# Nanobody mutations at the interface with CutA

The target is the divalent-cation tolerance protein CutA from Actinomycetes.

Target sequence: MTAENVVVTTTTDSEDAARSLAAGAIEARLGACAQVLGPVTSVYRWEGAVQTEPEWRVEIKTTARRSEELTAHLLEHHTYDTPEVITTPITGGSPAYLSWLAEETR

Starting nanobody, numbered sequentially along the chain: DVQLVESGGGLVQAGGSLRVSCAASGRTLLITATGWFRQAPGKEREFVAAIRLRTGTTYYADSVKGRFTISRDSAKNTVYLQMNSLKPEDTAVYYCAAASSRKPSDPTVEENYKYWGQGTQVTVSS

Structure prediction before any mutation:
Amino acid sequence: MTAENVVVTTTTDSEDAARSLAAGAIEARLGACAQVLGPVTSVYRWEGAVQTEPEWRVEIKTTARRSEELTAHLLEHHTYDTPEVITTPITGGSPAYLSWLAEETR
Amino acid sequence: DVQLVESGGGLVQAGGSLRVSCAASGRTLLITATGWFRQAPGKEREFVAAIRLRTGTTYYADSVKGRFTISRDSAKNTVYLQMNSLKPEDTAVYYCAAASSRKPSDPTVEENYKYWGQGTQVTVSS
Repeated sequence: MTAENVVVTTTTDSEDAARSLAAGAIEARLGACAQVLGPVTSVYRWEGAVQTEPEWRVEIKTTARRSEELTAHLLEHHTYDTPEVITTPITGGSPAYLSWLAEETR
Repeated sequence: DVQLVESGGGLVQAGGSLRVSCAASGRTLLITATGWFRQAPGKEREFVAAIRLRTGTTYYADSVKGRFTISRDSAKNTVYLQMNSLKPEDTAVYYCAAASSRKPSDPTVEENYKYWGQGTQVTVSS
């Protein structure tokens, strides 16, 4: 089964940057809904050293058809040297919501 | 891991031009920025120029602005420093350095660079 709807997730180092990415994606009709979560604690290894820092997460609901364009948009506006932009399938959901999601990302 | 090899150094007369190159090999996907530093005899190593590889953003020390241009050839994993209007005070060993960062770090701070080349001598005669 191929998912028709996806969540595209990215992470930034400030709430203002996260809000800007979220707004831009929606204004461009590349996503139907974007949620800004944070601060979250990010724990990761980089060049052999474990890092712990606050970050802000942006989750954008969209269609698979728009996901490549959305990813390119996020990368264009992202400031990180190694930005996270990942896609996760939506395997189901309430029908009215999924219908609205498809309509807003036409 | 990552290896950096500088080339293109040499002797040039004041007012002349020279292009130095930094070829990267090994795990080059780890590299997020490339910088040039230089060290004249008896002086501390100083920042010259840098480029962030994903965005193409460039940075220059005030002493070289308008005279030096940093650029890259992604297909060859090579970064270039075009040095024009050279002056005797540009005489130094030029080092290529590479950073591997997730979030942007200050590209003028040599401690942010983890990989270093062996250097290439640039000599500008009067």

All structures and all gains or losses in binding described here are computational predictions, and none has been checked by experiment.

## CDR1 and CDR2 near the target's D81 loop

The first design carries R52S in the binder's CDR2 and ranks about the same as the starting nanobody. R52 forms a salt bridge with the target's D81, whereas the short serine makes no lasting contact. The binder's S105 gains a hydrogen bond to D81, which may offset the loss. The starting sequence remains the working design, the one on which each mutation is made and against which it is judged.

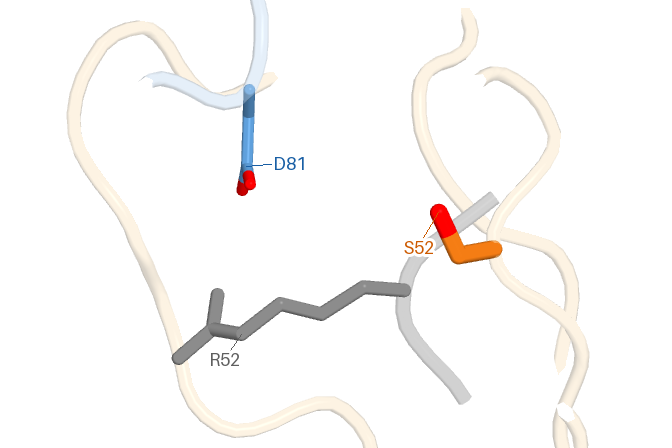
R52S beside the target's D81, with the old side chain in gray, the new one in orange and target residues in blue. These views use one predicted model apiece and draw its polar contacts as dashes; the text follows the consensus of the predictions, so the two can differ.

R54M, also in CDR2, ranks far worse. The arginine hydrogen-bonds to the backbone of the target's L75, H78 and Y80, where a helix gives way to a loop, and rests against P83. With methionine, the nanobody cannot be placed on the target with confidence. Methionine is long and flexible but has no side-chain hydrogen-bond donor, so the missing backbone bonds are a likely cause.

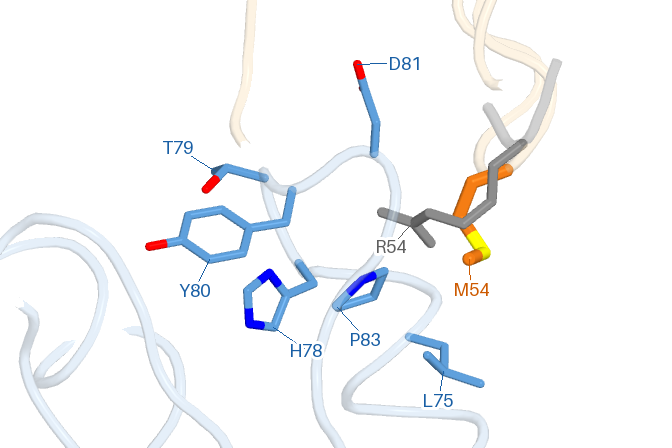
R54M with the target's L75, H78, T79, Y80, D81 and P83.

R52H is predicted to be harmless, though it brings no gain. A histidine hydrogen bond replaces the salt bridge to the target's D81, and the binder's S105 also bonds to that residue through both backbone and side chain. As with serine, neutral polar contacts appear able to stand in for the arginine's charge. The working design keeps R52.

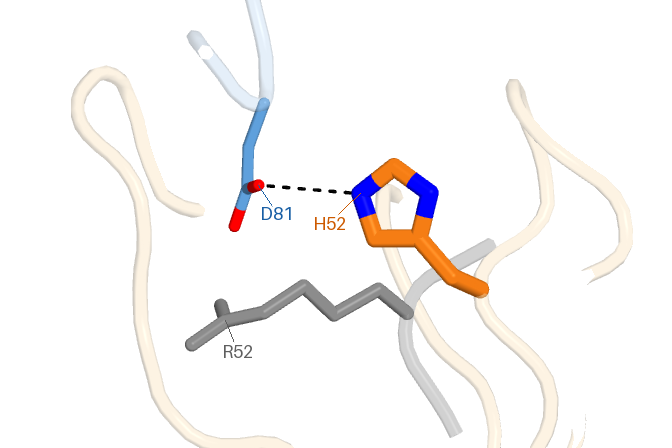
R52H next to the target's D81.

In CDR1, T32H is predicted to be very harmful. The threonine lies against the target's D81, and the histidine variant yields no reliable bound arrangement. A ring may be too large for this spot, although there is no dependable model in which to see a clash.

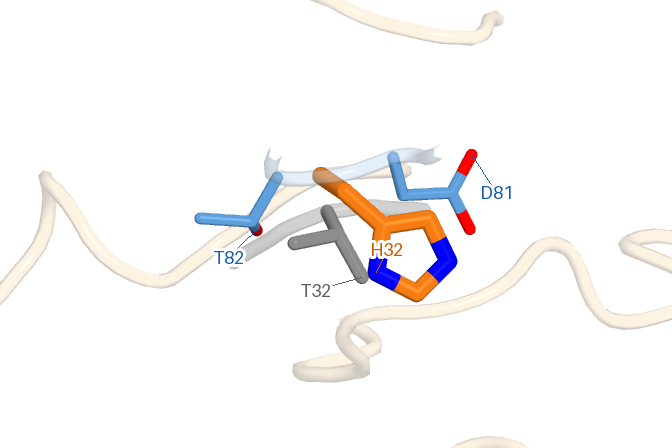
T32H with the target's D81 and T82.

The nearby CDR1 mutation L30A leaves the ranking essentially unchanged and is not retained. Neither leucine nor alanine holds a steady contact with the target, so the trimmed side chain seems to contribute little to the interface.

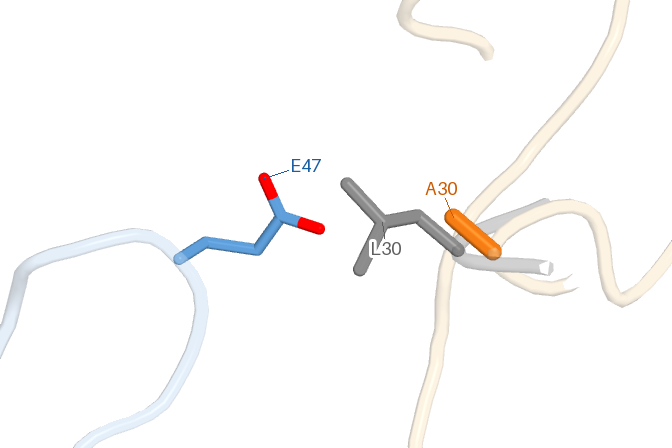
L30A shown with the target's E47.

## CDR3 against the target's strands

S100Y, in the binder's CDR3, ranks level with the working design. The serine makes a backbone hydrogen bond to the target's W46, a strand residue, while the tyrosine packs against that tryptophan instead. Aromatic contact apparently makes up for the hydrogen bond without surpassing it, and S100 stays.

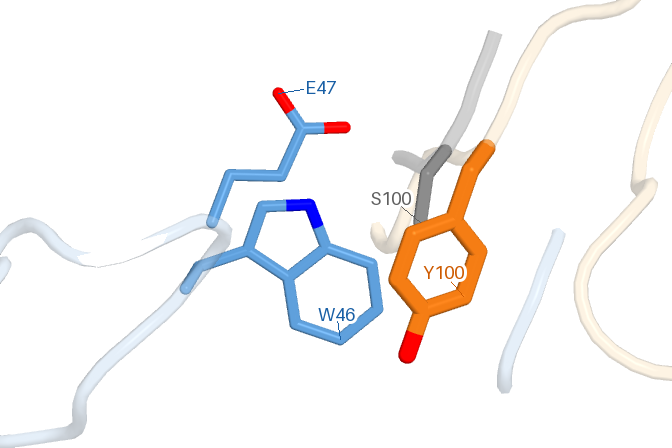
S100Y beside the target's W46 and E47.

The design with R102S ranks far worse. The binder's R102 forms salt bridges with the target's E53 and E55, hydrogen-bonds to Y44, and lies against Y44, W46 and Y80, while its backbone pairs with that of D81 and T82. Arginine suits such a site because its flat, charged tip can meet both carboxylates and aromatic rings. Serine has neither the reach nor the charge, and no trustworthy complex is predicted, which suggests that this side chain anchors CDR3.

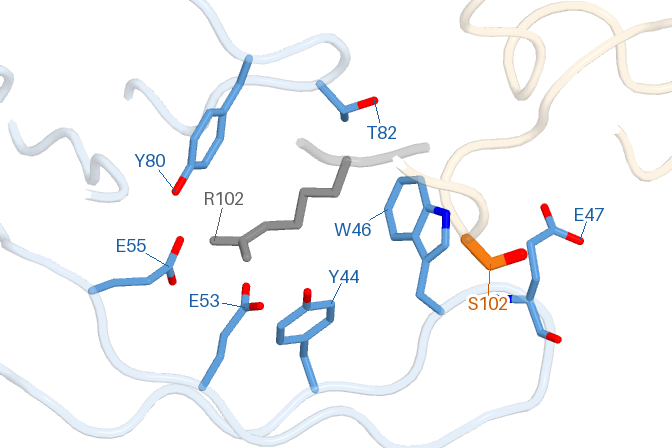
R102S, with the variant laid onto the earlier design's pose, among the target's Y44, W46, E47, E53, E55, Y80 and T82.

S100F is predicted to be harmless but no improvement, and it is set aside. Like tyrosine, phenylalanine trades the backbone hydrogen bond to the target's W46 for packing against it. The two rings fare alike, so the tyrosine hydroxyl seems to matter little.

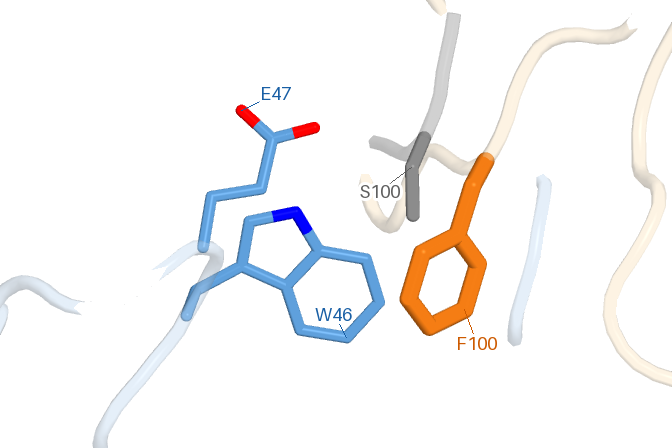
S100F beside the target's W46 and E47.

## Along the target's loop from H78 to P83

T32I ranks far below the working design. The threonine's contact with the target's D81 gives way to a model with no well-defined binding position. Isoleucine keeps threonine's branched shape but is larger and lacks the hydroxyl. Taken with the histidine result, this points to a need for a small residue, perhaps a polar one, although the two properties are not tested separately.

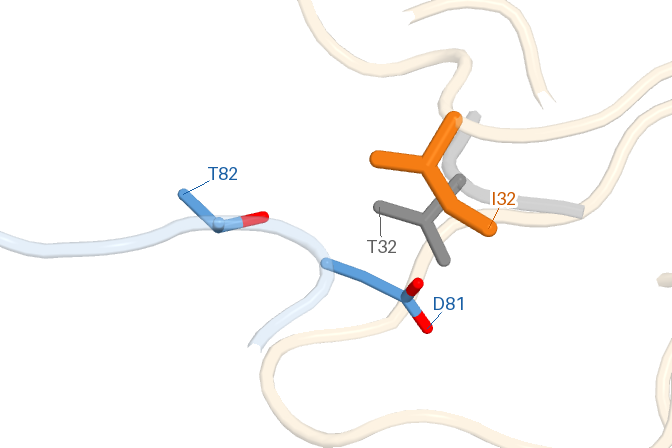
T32I with the target's D81 and T82.

R54V is predicted to be strongly harmful. Valine is short and nonpolar, with no way to reproduce the arginine's bonds to the backbone of the target's L75, H78 and Y80, and the placement of the nanobody again becomes uncertain. Two hydrophobic residues of different lengths thus give the same result, consistent with a site that calls for hydrogen-bond donors.

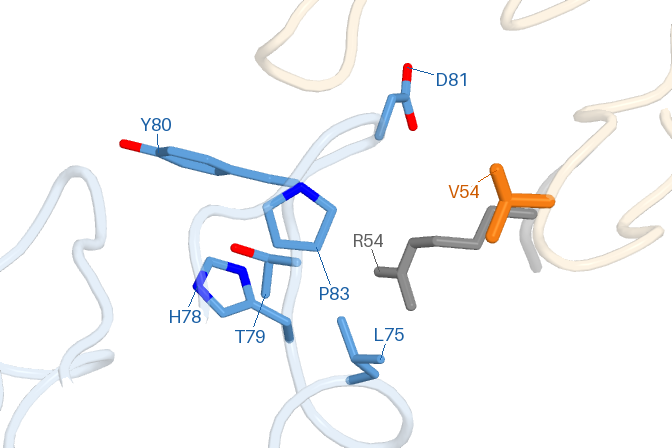
R54V with the target's L75, H78, T79, Y80, D81 and P83.

## CDR3 near the target's E47 and D13

With S100D, the design ranks worse. The backbone hydrogen bond to the target's W46 disappears, the aspartate sits close to the target's negatively charged E47, and the binder's R102 loses its packing on Y80. Since both aromatic variants give up the same hydrogen bond at no evident cost, repulsion from E47 is the more plausible explanation.

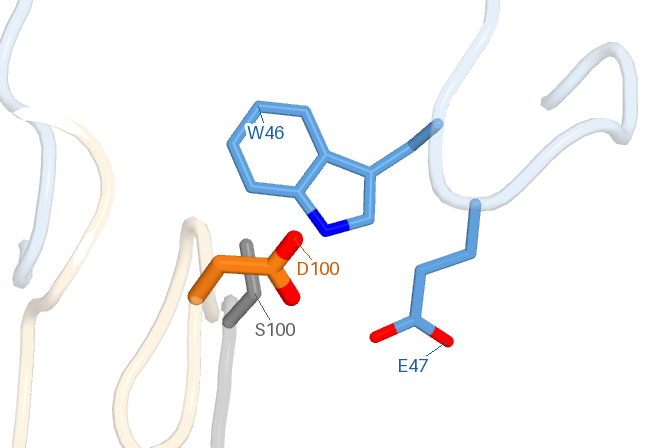
S100D beside the target's W46 and E47.

P104R, further along CDR3, ranks better. The proline rests on the target's T79 and Y80. Arginine keeps the packing on T79, adds a hydrogen bond to it, and reaches the target's D13 to form a salt bridge. The binder's K103 also gains a backbone-to-backbone hydrogen bond with D81, while R102 loses its contact with Y80, a loss that is evidently tolerable. The benefit probably comes from matching another acidic residue with a positive charge, and removing the proline ring may also let the loop adjust. P104R is carried into the working design.

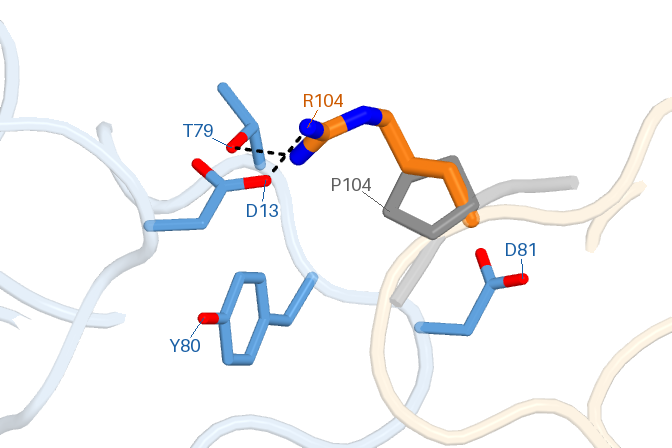
P104R with the target's D13, T79, Y80 and D81.

## Side chains around the target's D81 and P83

Added to this new working design, the CDR2 mutation R52K is predicted to be helpful. Lysine preserves the salt bridge with the target's D81 and also packs against it, and the binder's S105 gains a backbone hydrogen bond to the same residue. That bond appears with histidine too, without a better ranking, so the advantage may lie in combining it with a retained charge and a closer fit. The comparison is imperfect, because serine and histidine were tried without R104. The working design now holds both P104R and R52K.

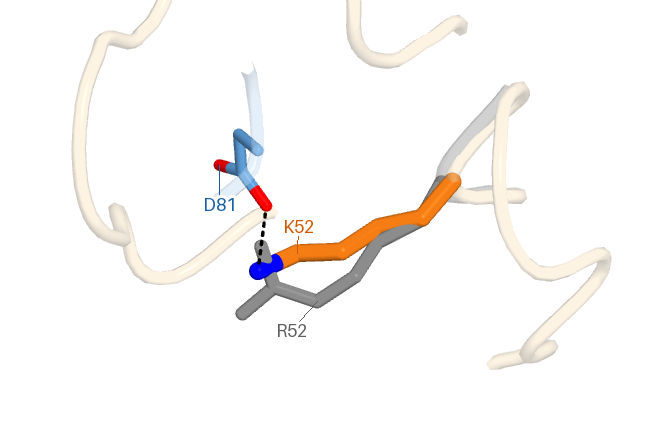
R52K next to the target's D81.

S101D in CDR3 ranks worse than that double mutant. The serine hydrogen-bonds to the target's D81 and packs against it, and its backbone bonds to T82. Aspartate keeps only the backbone bond, and added packing of the binder's R104 on T79 does not make up the difference. A carboxylate is probably unwelcome so near the acidic D81.

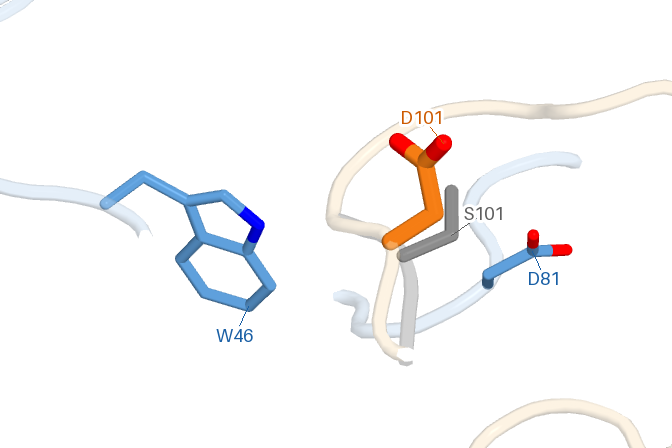
S101D with the target's W46 and D81.

The CDR2 mutation R54W is predicted to be very harmful. Tryptophan lies against the target's T82 and P83 but makes none of the arginine's backbone bonds, and the surrounding contacts shift. The binder's T32 moves from D81 to T82, T55 meets P83, and S100 hydrogen-bonds to E47, while S101 and S105 lose their backbone bonds to T82 and D81, respectively. As with methionine and valine, hydrophobic surface seems a poor substitute for the arginine's hydrogen bonds.

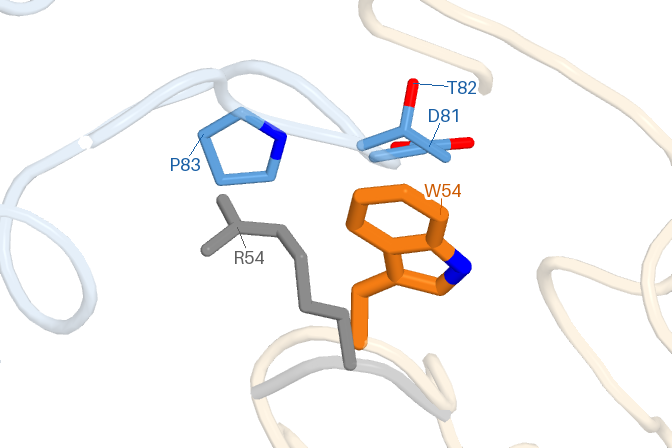
R54W with the target's D81, T82 and P83, the old binder laid onto the new pose.

S101V ranks about even with the working design and is not adopted. Valine cannot make the serine's side-chain hydrogen bond to the target's D81, but it retains the packing there and the backbone bond to T82. Elsewhere in the binder, S100 gains a backbone bond to W46 and R104 packs on T79, while S105 loses its backbone bond to D81. The hydroxyl therefore looks dispensable, which suggests that aspartate suffers from its charge or from the lost packing.

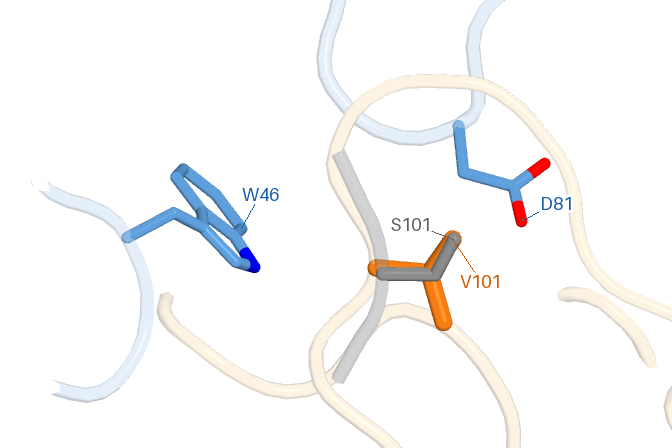
S101V with the target's W46 and D81.

## What the target wants from a binder

The best design overall combines R52K and P104R. It ranks far better than the starting nanobody, and its interface is predicted with moderate confidence.

Final sequence: DVQLVESGGGLVQAGGSLRVSCAASGRTLLITATGWFRQAPGKEREFVAAIKLRTGTTYYADSVKGRFTISRDSAKNTVYLQMNSLKPEDTAVYYCAAASSRKRSDPTVEENYKYWGQGTQVTVSS

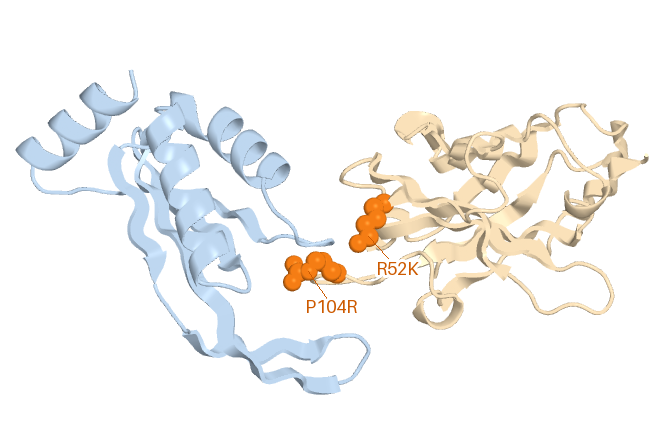
The final complex, with the target in pale blue, the binder in pale orange and the side chains that differ from the start as orange spheres.

The predictions favor a binder that brings positive charges and hydrogen-bond donors to an acidic surface. Two binder arginines appear to carry the interface: R102, which engages the target's E53, E55, Y44 and W46, and R54, which holds the backbone of L75, H78 and Y80. The binder's K103, never mutated here, adds a salt bridge to E53 and packs on D13 and Y80. Arginine is preferred over proline at binder position 104, where it reaches D13 and T79. At position 52, lysine is favored against D81, though neutral polar residues are tolerated.

Binder position 32 is best left as a small threonine. There is more freedom at position 30, which accepts alanine, at 100, which accepts aromatic rings, and at 101, which accepts valine. The predictions argue against hydrophobic replacements for R54, shortening R102 to serine, larger side chains at 32, and negative charges at 100 or 101, next to the target's E47 and D81.